Walking an antibody across a helix-and-strand face of an RNA-binding protein

The target is a YhbY family RNA-binding protein from Tissierellia bacterium, and the binder is an antibody Fv, a heavy-chain and a light-chain variable domain. The surface it covers is mixed. One side is helical, with acidic residues set among small and greasy ones; the other is built from strands and loops rich in arginine, with the chain's start close by. No binding measurement supports anything below: the structures and the outcomes alike are computed predictions.

Target sequence: MISGKDRSYLKGLAHNLQPLLHIGKNGLSESFYAEADKILDDHELVKFAILDAADLKAKPTANQVAEALEAEFIQAVGKKFVLYRRSRTLSAADRIRLP

Starting antibody, heavy chain then light chain: VH: EVQLQESGPSLVKPSQTLSLTCSVTGDSVSSQSWSWIRKFPGNKLEYMGYISFSGSTYYHPSLKSRISITRDTSKNQYYLQLNSVTTEDTATYYCASSRGAVWGAGTTVTVSS VL: DIVLTQSPATLSVTPGDSVSLSCRASQSVQALLHWYQQKSHESPRLLIKYIAARLSGIPSRFSGSGSGTDFTLSINSVETEDFGMYFCQQIYISSRTFGGGTKLEIK

Predicted complex (target, then binder):
Amino acid sequence: MISGKDRSYLKGLAHNLQPLLHIGKNGLSESFYAEADKILDDHELVKFAILDAADLKAKPTANQVAEALEAEFIQAVGKKFVLYRRSRTLSAADRIRLP
Amino acid sequence: EVQLQESGPSLVKPSQTLSLTCSVTGDSVSSQSWSWIRKFPGNKLEYMGYISFSGSTYYHPSLKSRISITRDTSKNQYYLQLNSVTTEDTATYYCASSRGAVWGAGTTVTVSS
Amino acid sequence: DIVLTQSPATLSVTPGDSVSLSCRASQSVQALLHWYQQKSHESPRLLIKYIAARLSGIPSRFSGSGSGTDFTLSINSVETEDFGMYFCQQIYISSRTFGGGTKLEIK
Repeated sequence: MISGKDRSYLKGLAHNLQPLLHIGKNGLSESFYAEADKILDDHELVKFAILDAADLKAKPTANQVAEALEAEFIQAVGKKFVLYRRSRTLSAADRIRLP
Repeated sequence: EVQLQESGPSLVKPSQTLSLTCSVTGDSVSSQSWSWIRKFPGNKLEYMGYISFSGSTYYHPSLKSRISITRDTSKNQYYLQLNSVTTEDTATYYCASSRGAVWGAGTTVTVSS
Repeated sequence: DIVLTQSPATLSVTPGDSVSLSCRASQSVQALLHWYQQKSHESPRLLIKYIAARLSGIPSRFSGSGSGTDFTLSINSVETEDFGMYFCQQIYISSRTFGGGTKLEIK
């Protein structure tokens, strides 16, 4: 797991992020996982939003998605959660530098 | 392009420790998760475990008392250690990346007296 | 742990036939099911992620479907290079279990 210091740094970066993925009535579908996997490679730190129609709780959902995608759980607030995964496709210069 | 290469002994005696190395080229060993998988005689695959990009490990419950997966970022390698082997551990051992997108060629290990 | 049961164990076909390979999970794995091919003397090759997402370079004759506990890999018009072993894998829990495999062989 990443350190508590790294997690706190990433929480700070996540404060102003807009959700890149929304989870709707279809829930954690095949298309959701395929898209989430790619977006984590493109952005590393990603905010997700759970729409009311999904009937899912943020923290359990975040933990499920994090485990499936080998990502780190960063935070869950309201109906949003943030995951981090080091990119397999970005150059070292484009990756987030952890303290 | 990422490439993986297994190395280690092809013959190990029962009760000894099997030690294998996976050399990673084309990416840093800390950039993603890496796994060990084995294929038994009879074409059965077993997912042995993985080491995540953050260094955390998961081990298959049936192996948890005997297995260790570690890495060395300075050598860009990760390792399998399997203690107290028996003939039932005879298999082809593979290292692999990111839920199976990249695989090594495999190395066959026979456990025999 | 989650058991994946593949059927049939062996499927004998003529090139040009269309086939379906079954994988059943002992409990729901949601959409977290992958398919691999392994030809003789080769390493496994990931064909399809998340039930239906083909990897780059995988021919369109391969398709995946299903949900929850019942999954299918379909090959439309089998080609000679398609013969070999096919495995499903769940990644829903960390054991990441493989199915027992289906051997696709020439009739």

Residues are numbered sequentially along each chain, not by an antibody scheme. In the starting model, the light chain sat mainly on the helices. Its Tyr50 packed among the target's Glu30, Tyr33, Ala34, Asp37 and Leu69 and hydrogen-bonded to Asp37, while light-chain Lys49 formed a salt bridge with the same aspartate. The heavy chain reached the strands and loops. Its Phe53 lay against the target's Glu72, Tyr84, Arg85 and Arg86, its Asp27 paired with Arg95, and its Arg99 formed salt bridges with Asp37 and Glu70. This design was the first baseline.

The first mutant combined heavy-chain S98L, in CDR-H3, with light-chain Y50L, in CDR-L2. Ser98 had no steady contact with the target, whereas Tyr50 had the broad helical contact just described. Under S98L and Y50L, the predicted affinity moved sharply downward, and the baseline stayed as it was. The model gave no reliable placement for the mutant, so there were no new contacts to read. Leucine is greasy but cannot replace tyrosine's hydrogen bond to Asp37, which may have contributed; the pairing leaves the blame unassigned.

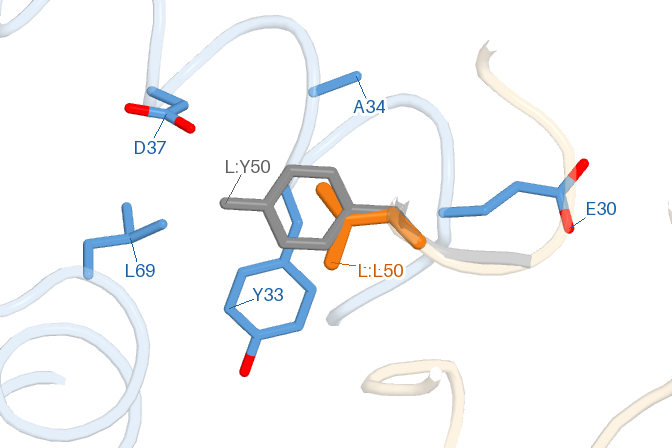
Light-chain Y50L laid onto the earlier design's pose, near target Glu30, Tyr33, Ala34, Asp37 and Leu69, with the old side chain gray, the new one orange and the target's residues blue. In every panel, a dashed line is a polar contact in that particular model; the discussion ignores those that don't recur across predictions.

The next mutant carried two heavy-chain changes, S31I in CDR-H1 and S54T in CDR-H2. Ser31 hydrogen-bonded to the target's Arg95. Ser54 hydrogen-bonded to Glu72 and to the backbone of Met1, and packed on Met1 and Ile2. The S31I and S54T mutant was predicted to bind more tightly than the baseline, so both changes were carried forward. Ile31 now packed on Arg86 and Arg95, and Thr54 kept its bond to the Met1 backbone while packing on Met1, Ile2 and Glu72. The likely gain is extra nonpolar contact from two bulkier side chains, though their shares cannot be separated.

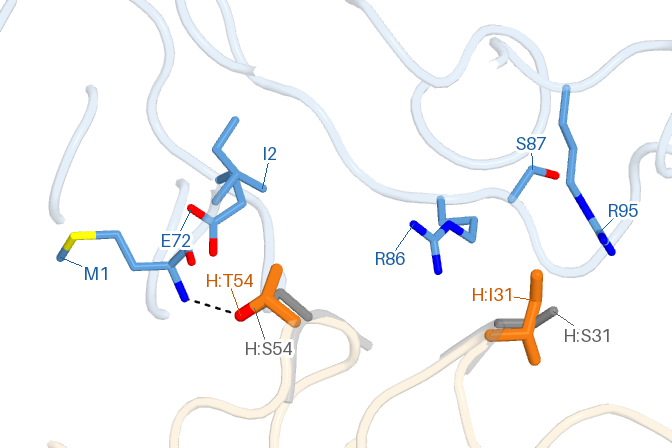
Heavy-chain S54T and S31I, with target Met1, Ile2, Glu72, Arg86, Ser87 and Arg95.

Two light-chain changes followed: A52S in CDR-L2 and I93T in CDR-L3. Ala52 made only slight contact with the target's Glu30, and Ile93 only slight contact with Glu67. The annotation for A52S and I93T was strongly affinity-enhancing, again as a prediction, and both joined the baseline. Ser52 gained a hydrogen bond to Glu30, while Thr93 had no steady contact. Elsewhere, heavy-chain Tyr50 came to pack on Glu70. A polar hydroxyl beside an acidic residue is a plausible source of some of the gain, but the two changes were never tested apart.

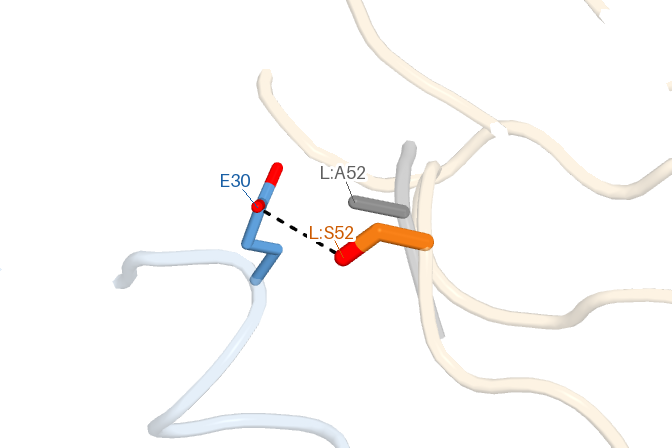
Light-chain A52S beside target Glu30.

Light-chain I51V, also in CDR-L2, came alone. Ile51 packed on the target's Glu30. This mutant was flagged as probably looser than the baseline, so Ile51 stayed. Val51 still packed on Glu30, so the list of contacts did not change. Valine is slightly smaller than isoleucine, and a little lost packing may explain the predicted drop.

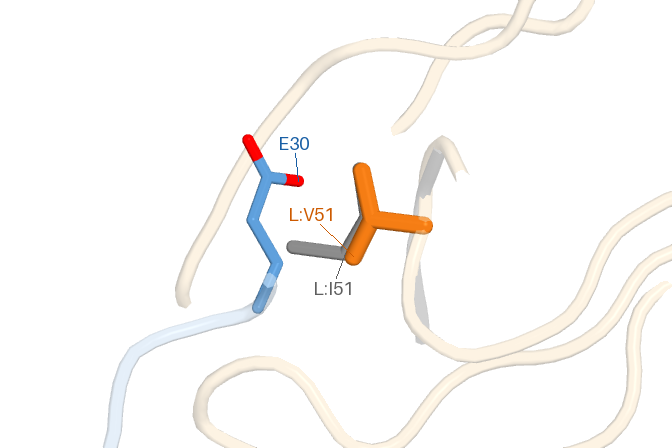
Light-chain I51V beside target Glu30.

Heavy-chain F53Y was then paired with light-chain Y50M. Phe53 packed on the target's Glu72, Tyr84, Arg85 and Arg86; light-chain Tyr50 still held its helical site. Under F53Y and Y50M, the predicted affinity moved far downward, and neither change was kept. The model again had no trustworthy pose. Methionine lacks both the ring and the hydroxyl of Tyr50, a possible cause, but this pair cannot show whether F53Y also did harm.

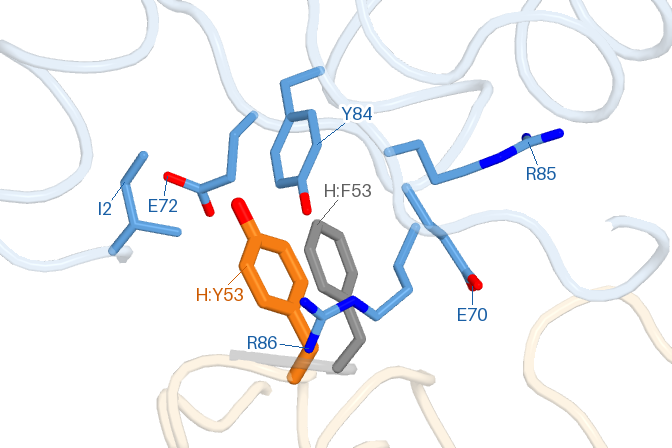
Heavy-chain F53Y laid onto the earlier design's pose, near target Ile2, Glu70, Glu72, Tyr84, Arg85 and Arg86.

The next pair was heavy-chain S30G, in CDR-H1, and S56T, in CDR-H2. In the baseline, Ser30 only grazed the target's Arg86, and Ser56 hydrogen-bonded to the backbone of Met1. The S30G and S56T mutant was predicted to bind less tightly than the baseline, which therefore stood. Gly30 still grazed Arg86, Thr56 kept the Met1 bond, and heavy-chain Arg99 even gained packing on Arg85. These contacts do not explain the loss.

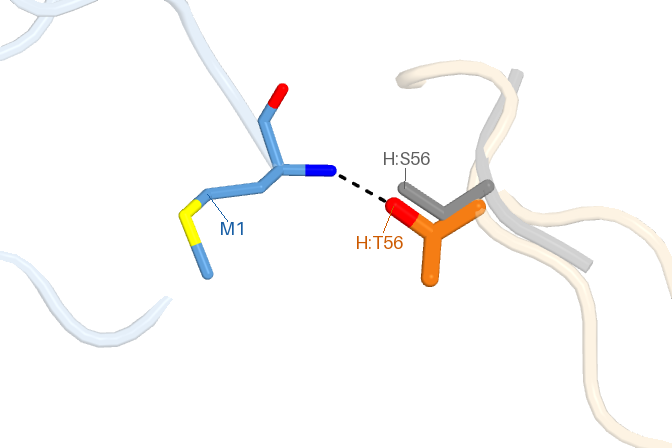
Heavy-chain S56T beside target Met1.

Light-chain Y50I tested the tyrosine site with no partner change. Tyr50 still packed on the target's Glu30, Tyr33, Ala34, Asp37 and Leu69, with its hydrogen bond to Asp37. The annotation for Y50I was strongly affinity-reducing, by prediction, and the tyrosine remained. No dependable pose emerged. Isoleucine is nonpolar and has no aromatic ring, so it cannot supply the same mix of contacts. Here the predicted loss belongs to this position alone.

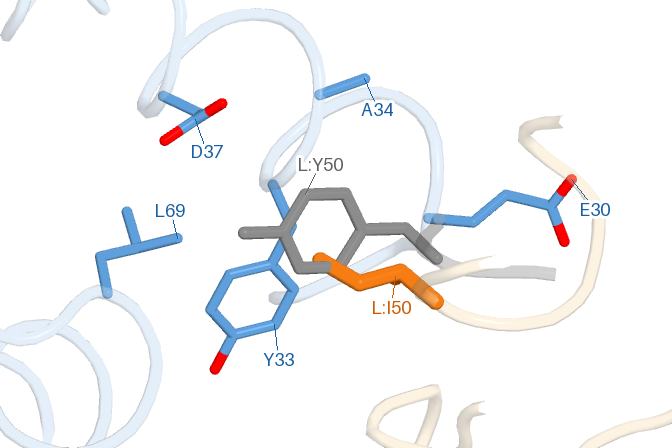
Light-chain Y50I near target Glu30, Tyr33, Ala34, Asp37 and Leu69.

Two heavy-chain changes came next, T54R in CDR-H2 and R99Q in CDR-H3. Thr54 touched the target's Met1, Ile2 and Glu72. Arg99 held salt bridges with Asp37 and Glu70, although it also sat near the like-charged Arg85 and Arg88. This mutant was flagged as probably looser than the baseline, and neither change was adopted. Arg54 formed a new salt bridge with the target's Asp6, while Gln99 merely packed on Glu70. Phe53 also lost its packing on Arg85 and Arg86. Neutral glutamine cannot form Arg99's salt bridges, which probably mattered, but T54R may have contributed.

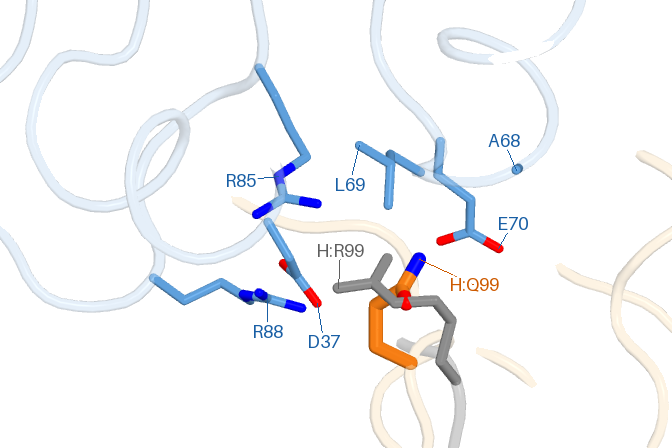
Heavy-chain R99Q near target Asp37, Ala68, Leu69, Glu70, Arg85 and Arg88.

Light-chain Y92F, in CDR-L3, removed a single hydroxyl. Tyr92 made only slight contact with the target's Gln64. Under Y92F, the predicted affinity hardly moved, and the baseline was left unchanged. Phe92 packed on Gln64. The hydroxyl seems to have done little here, since the ring alone served about as well.

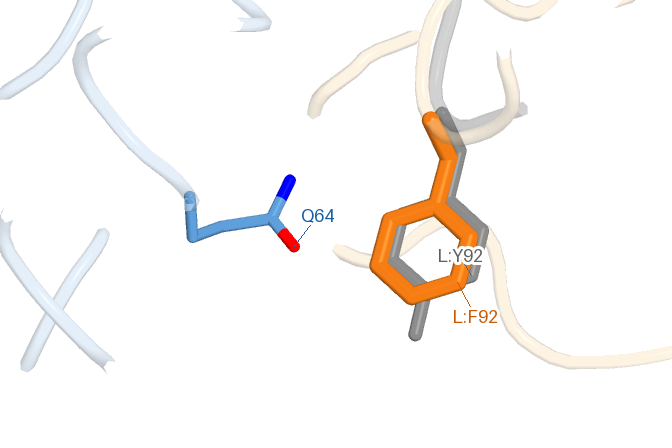
Light-chain Y92F beside target Gln64.

Heavy-chain F53R was joined by A101G, in CDR-H3. Phe53 packed on the target's Glu72, Tyr84, Arg85 and Arg86, and Ala101 had no steady contact. The F53R and A101G mutant was predicted to bind much less tightly than the baseline, so both were dropped. The model offered no reliable pose. A positive charge placed near Arg85 and Arg86 is a reasonable suspect, but the effect of A101G is unknown.

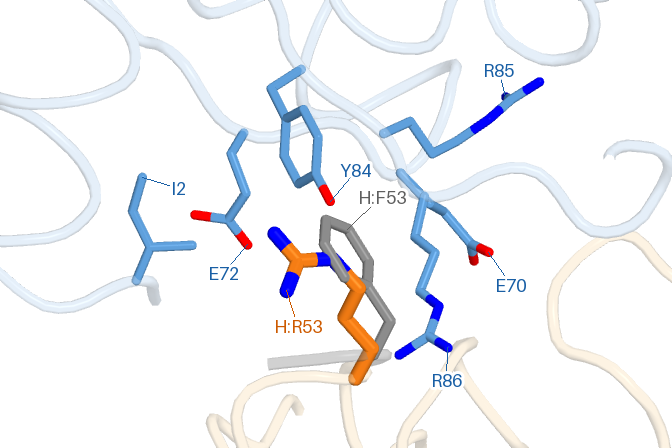
Heavy-chain F53R near target Ile2, Glu70, Glu72, Tyr84, Arg85 and Arg86.

In CDR-H1, heavy-chain S30R was combined with I31W. Ser30 grazed the target's Arg86, and Ile31 packed on Arg86 and Arg95. The annotation for S30R and I31W was strongly affinity-reducing, as a prediction, and the baseline held. Arg30 found no steady contact, and Trp31 packed on Arg86 but no longer on Arg95. The neighboring heavy-chain Asp27 lost its salt bridge with Arg95. Bulky tryptophan, or another positive charge in an arginine-rich area, may have disturbed the loop.

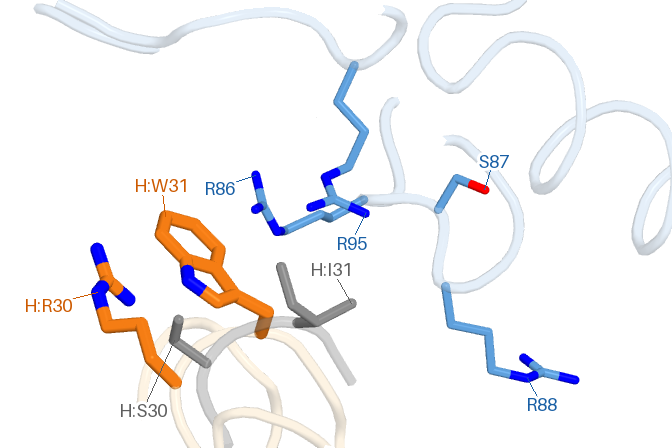
Heavy-chain I31W and S30R near target Arg86, Ser87, Arg88 and Arg95.

Heavy-chain S98R came alone in CDR-H3. By this stage Ser98 hydrogen-bonded to the target's Glu70. This mutant was flagged as probably far looser than the baseline, and Ser98 stayed. Yet Arg98 formed salt bridges with Glu67 and Glu70 and hydrogen-bonded to the backbone of Glu67. Heavy-chain Tyr50 lost its packing on Glu70, but on balance the contacts do not account for so large a predicted loss.

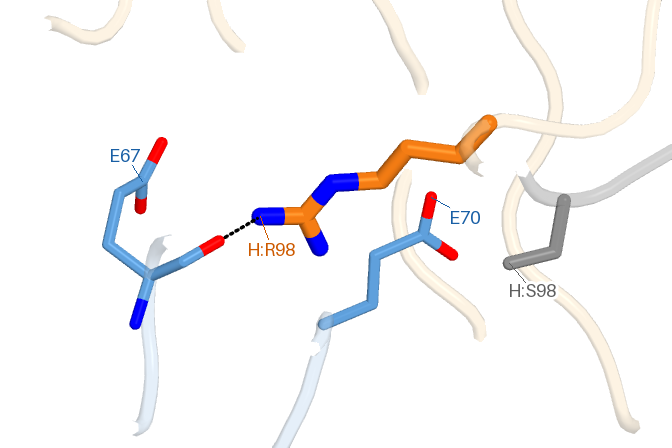
Heavy-chain S98R beside target Glu67 and Glu70.

Heavy-chain A101D, also in CDR-H3, was another lone change. Ala101 had no steady contact with the target. Under A101D, the predicted affinity moved upward, and Asp101 entered the baseline. It formed a salt bridge with the target's Arg88, which Ile31, Gln32 and Arg99 of the heavy chain now contacted as well. The contacts from Tyr50 and Ser98 to Glu70 were lost. A negative charge facing an arginine is the likely benefit.

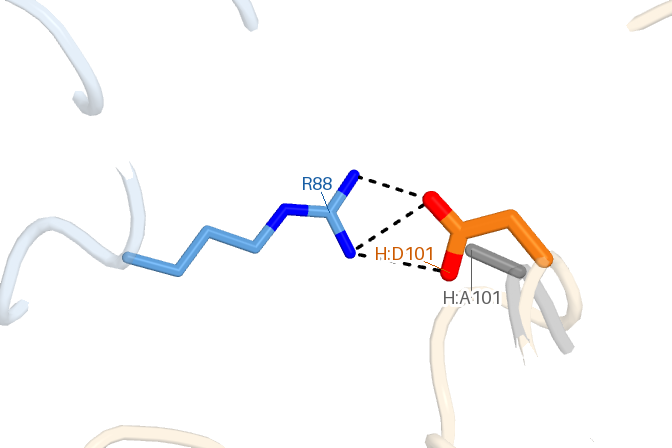
Heavy-chain A101D beside target Arg88.

Heavy-chain S56R returned to CDR-H2. Ser56 now made only slight contact with the target's Met1. The S56R mutant was predicted to bind about as tightly as the baseline, so Ser56 was retained. Arg56 packed on Met1 and formed a salt bridge with Glu72. Any benefit from that pairing may have been offset by costs the contacts do not show.

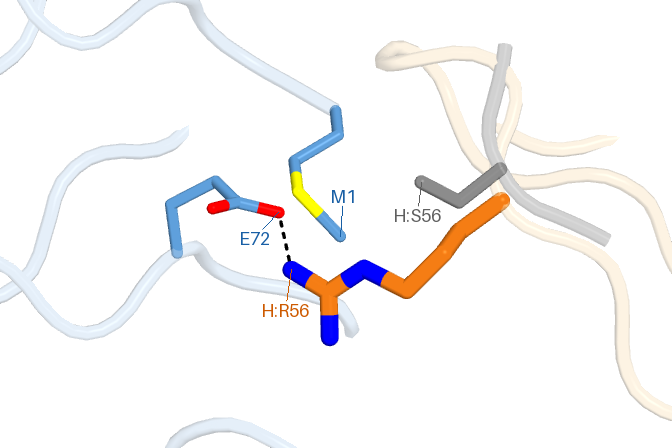
Heavy-chain S56R beside target Met1 and Glu72.

Heavy-chain R99E reversed a charge in CDR-H3. In the current baseline, Arg99 formed salt bridges with the target's Asp37 and Asp41 and packed on Arg88. The annotation for R99E was strongly affinity-reducing, again by prediction, and Arg99 was kept. Glu99 formed a salt bridge with Arg88 but lost both aspartates and sat near the like-charged Glu70. Trading two salt bridges for one, with added repulsion, is the probable reason.

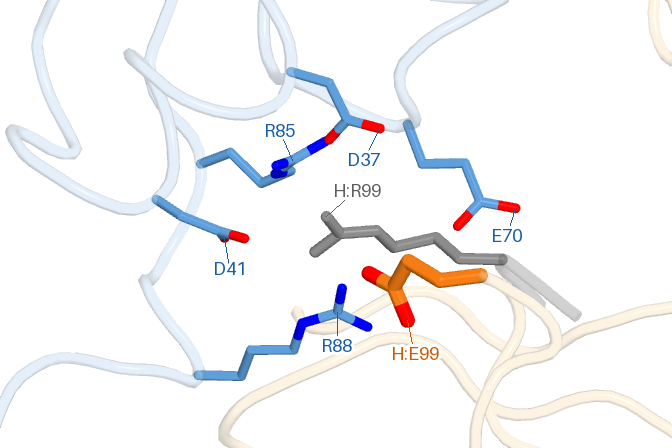
Heavy-chain R99E near target Asp37, Asp41, Glu70, Arg85 and Arg88.

The overall best was therefore the A101D mutant, which also carried heavy-chain S31I and S54T and light-chain A52S and I93T. It was predicted to bind far more tightly than the starting antibody.

Final antibody, heavy chain then light chain: VH: EVQLQESGPSLVKPSQTLSLTCSVTGDSVSIQSWSWIRKFPGNKLEYMGYISFTGSTYYHPSLKSRISITRDTSKNQYYLQLNSVTTEDTATYYCASSRGDVWGAGTTVTVSS VL: DIVLTQSPATLSVTPGDSVSLSCRASQSVQALLHWYQQKSHESPRLLIKYISARLSGIPSRFSGSGSGTDFTLSINSVETEDFGMYFCQQIYTSSRTFGGGTKLEIK

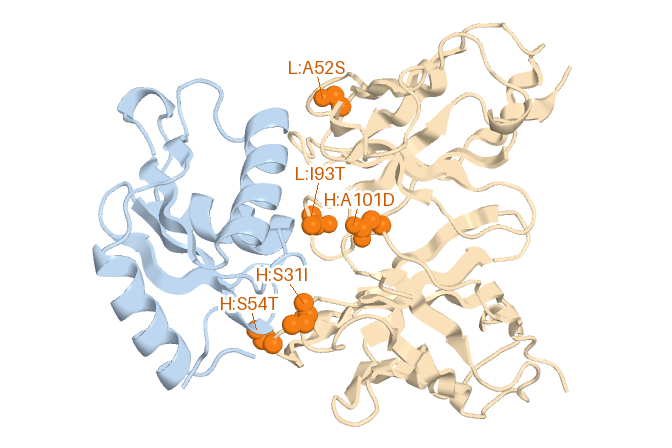
The whole final complex, with the target pale blue, the binder pale orange and the side chains that differ from the start shown as orange spheres.

The predictions favor a binder that matches each part of this mixed surface. On the helices, light-chain position 50 wants tyrosine: isoleucine alone was predicted to be far worse, and leucine and methionine also failed, though in pairs. Light-chain position 51 favors isoleucine over valine, and serine at 52 is a promising partner for Glu30, having been tested only alongside I93T. Light-chain position 92 accepts either tyrosine or phenylalanine.

On the heavy chain, position 99 wants a positive charge facing Asp37 and its acidic neighbors; glutamate alone was strongly disfavored, and glutamine did poorly in a pair. Position 101 favors aspartate, opposite Arg88. Phenylalanine at 53 looks worth keeping, although both replacements were tested with partners. Isoleucine at 31 and threonine at 54 arrived together in a favorable pair, while tryptophan and arginine there appeared in unfavorable ones. Position 98 is best left as serine, since arginine alone was predicted to be much worse despite its new salt bridges. That is the caution to carry away: an added salt bridge can accompany a gain, as at 101, no change, as at 56, or a large loss, as at 98.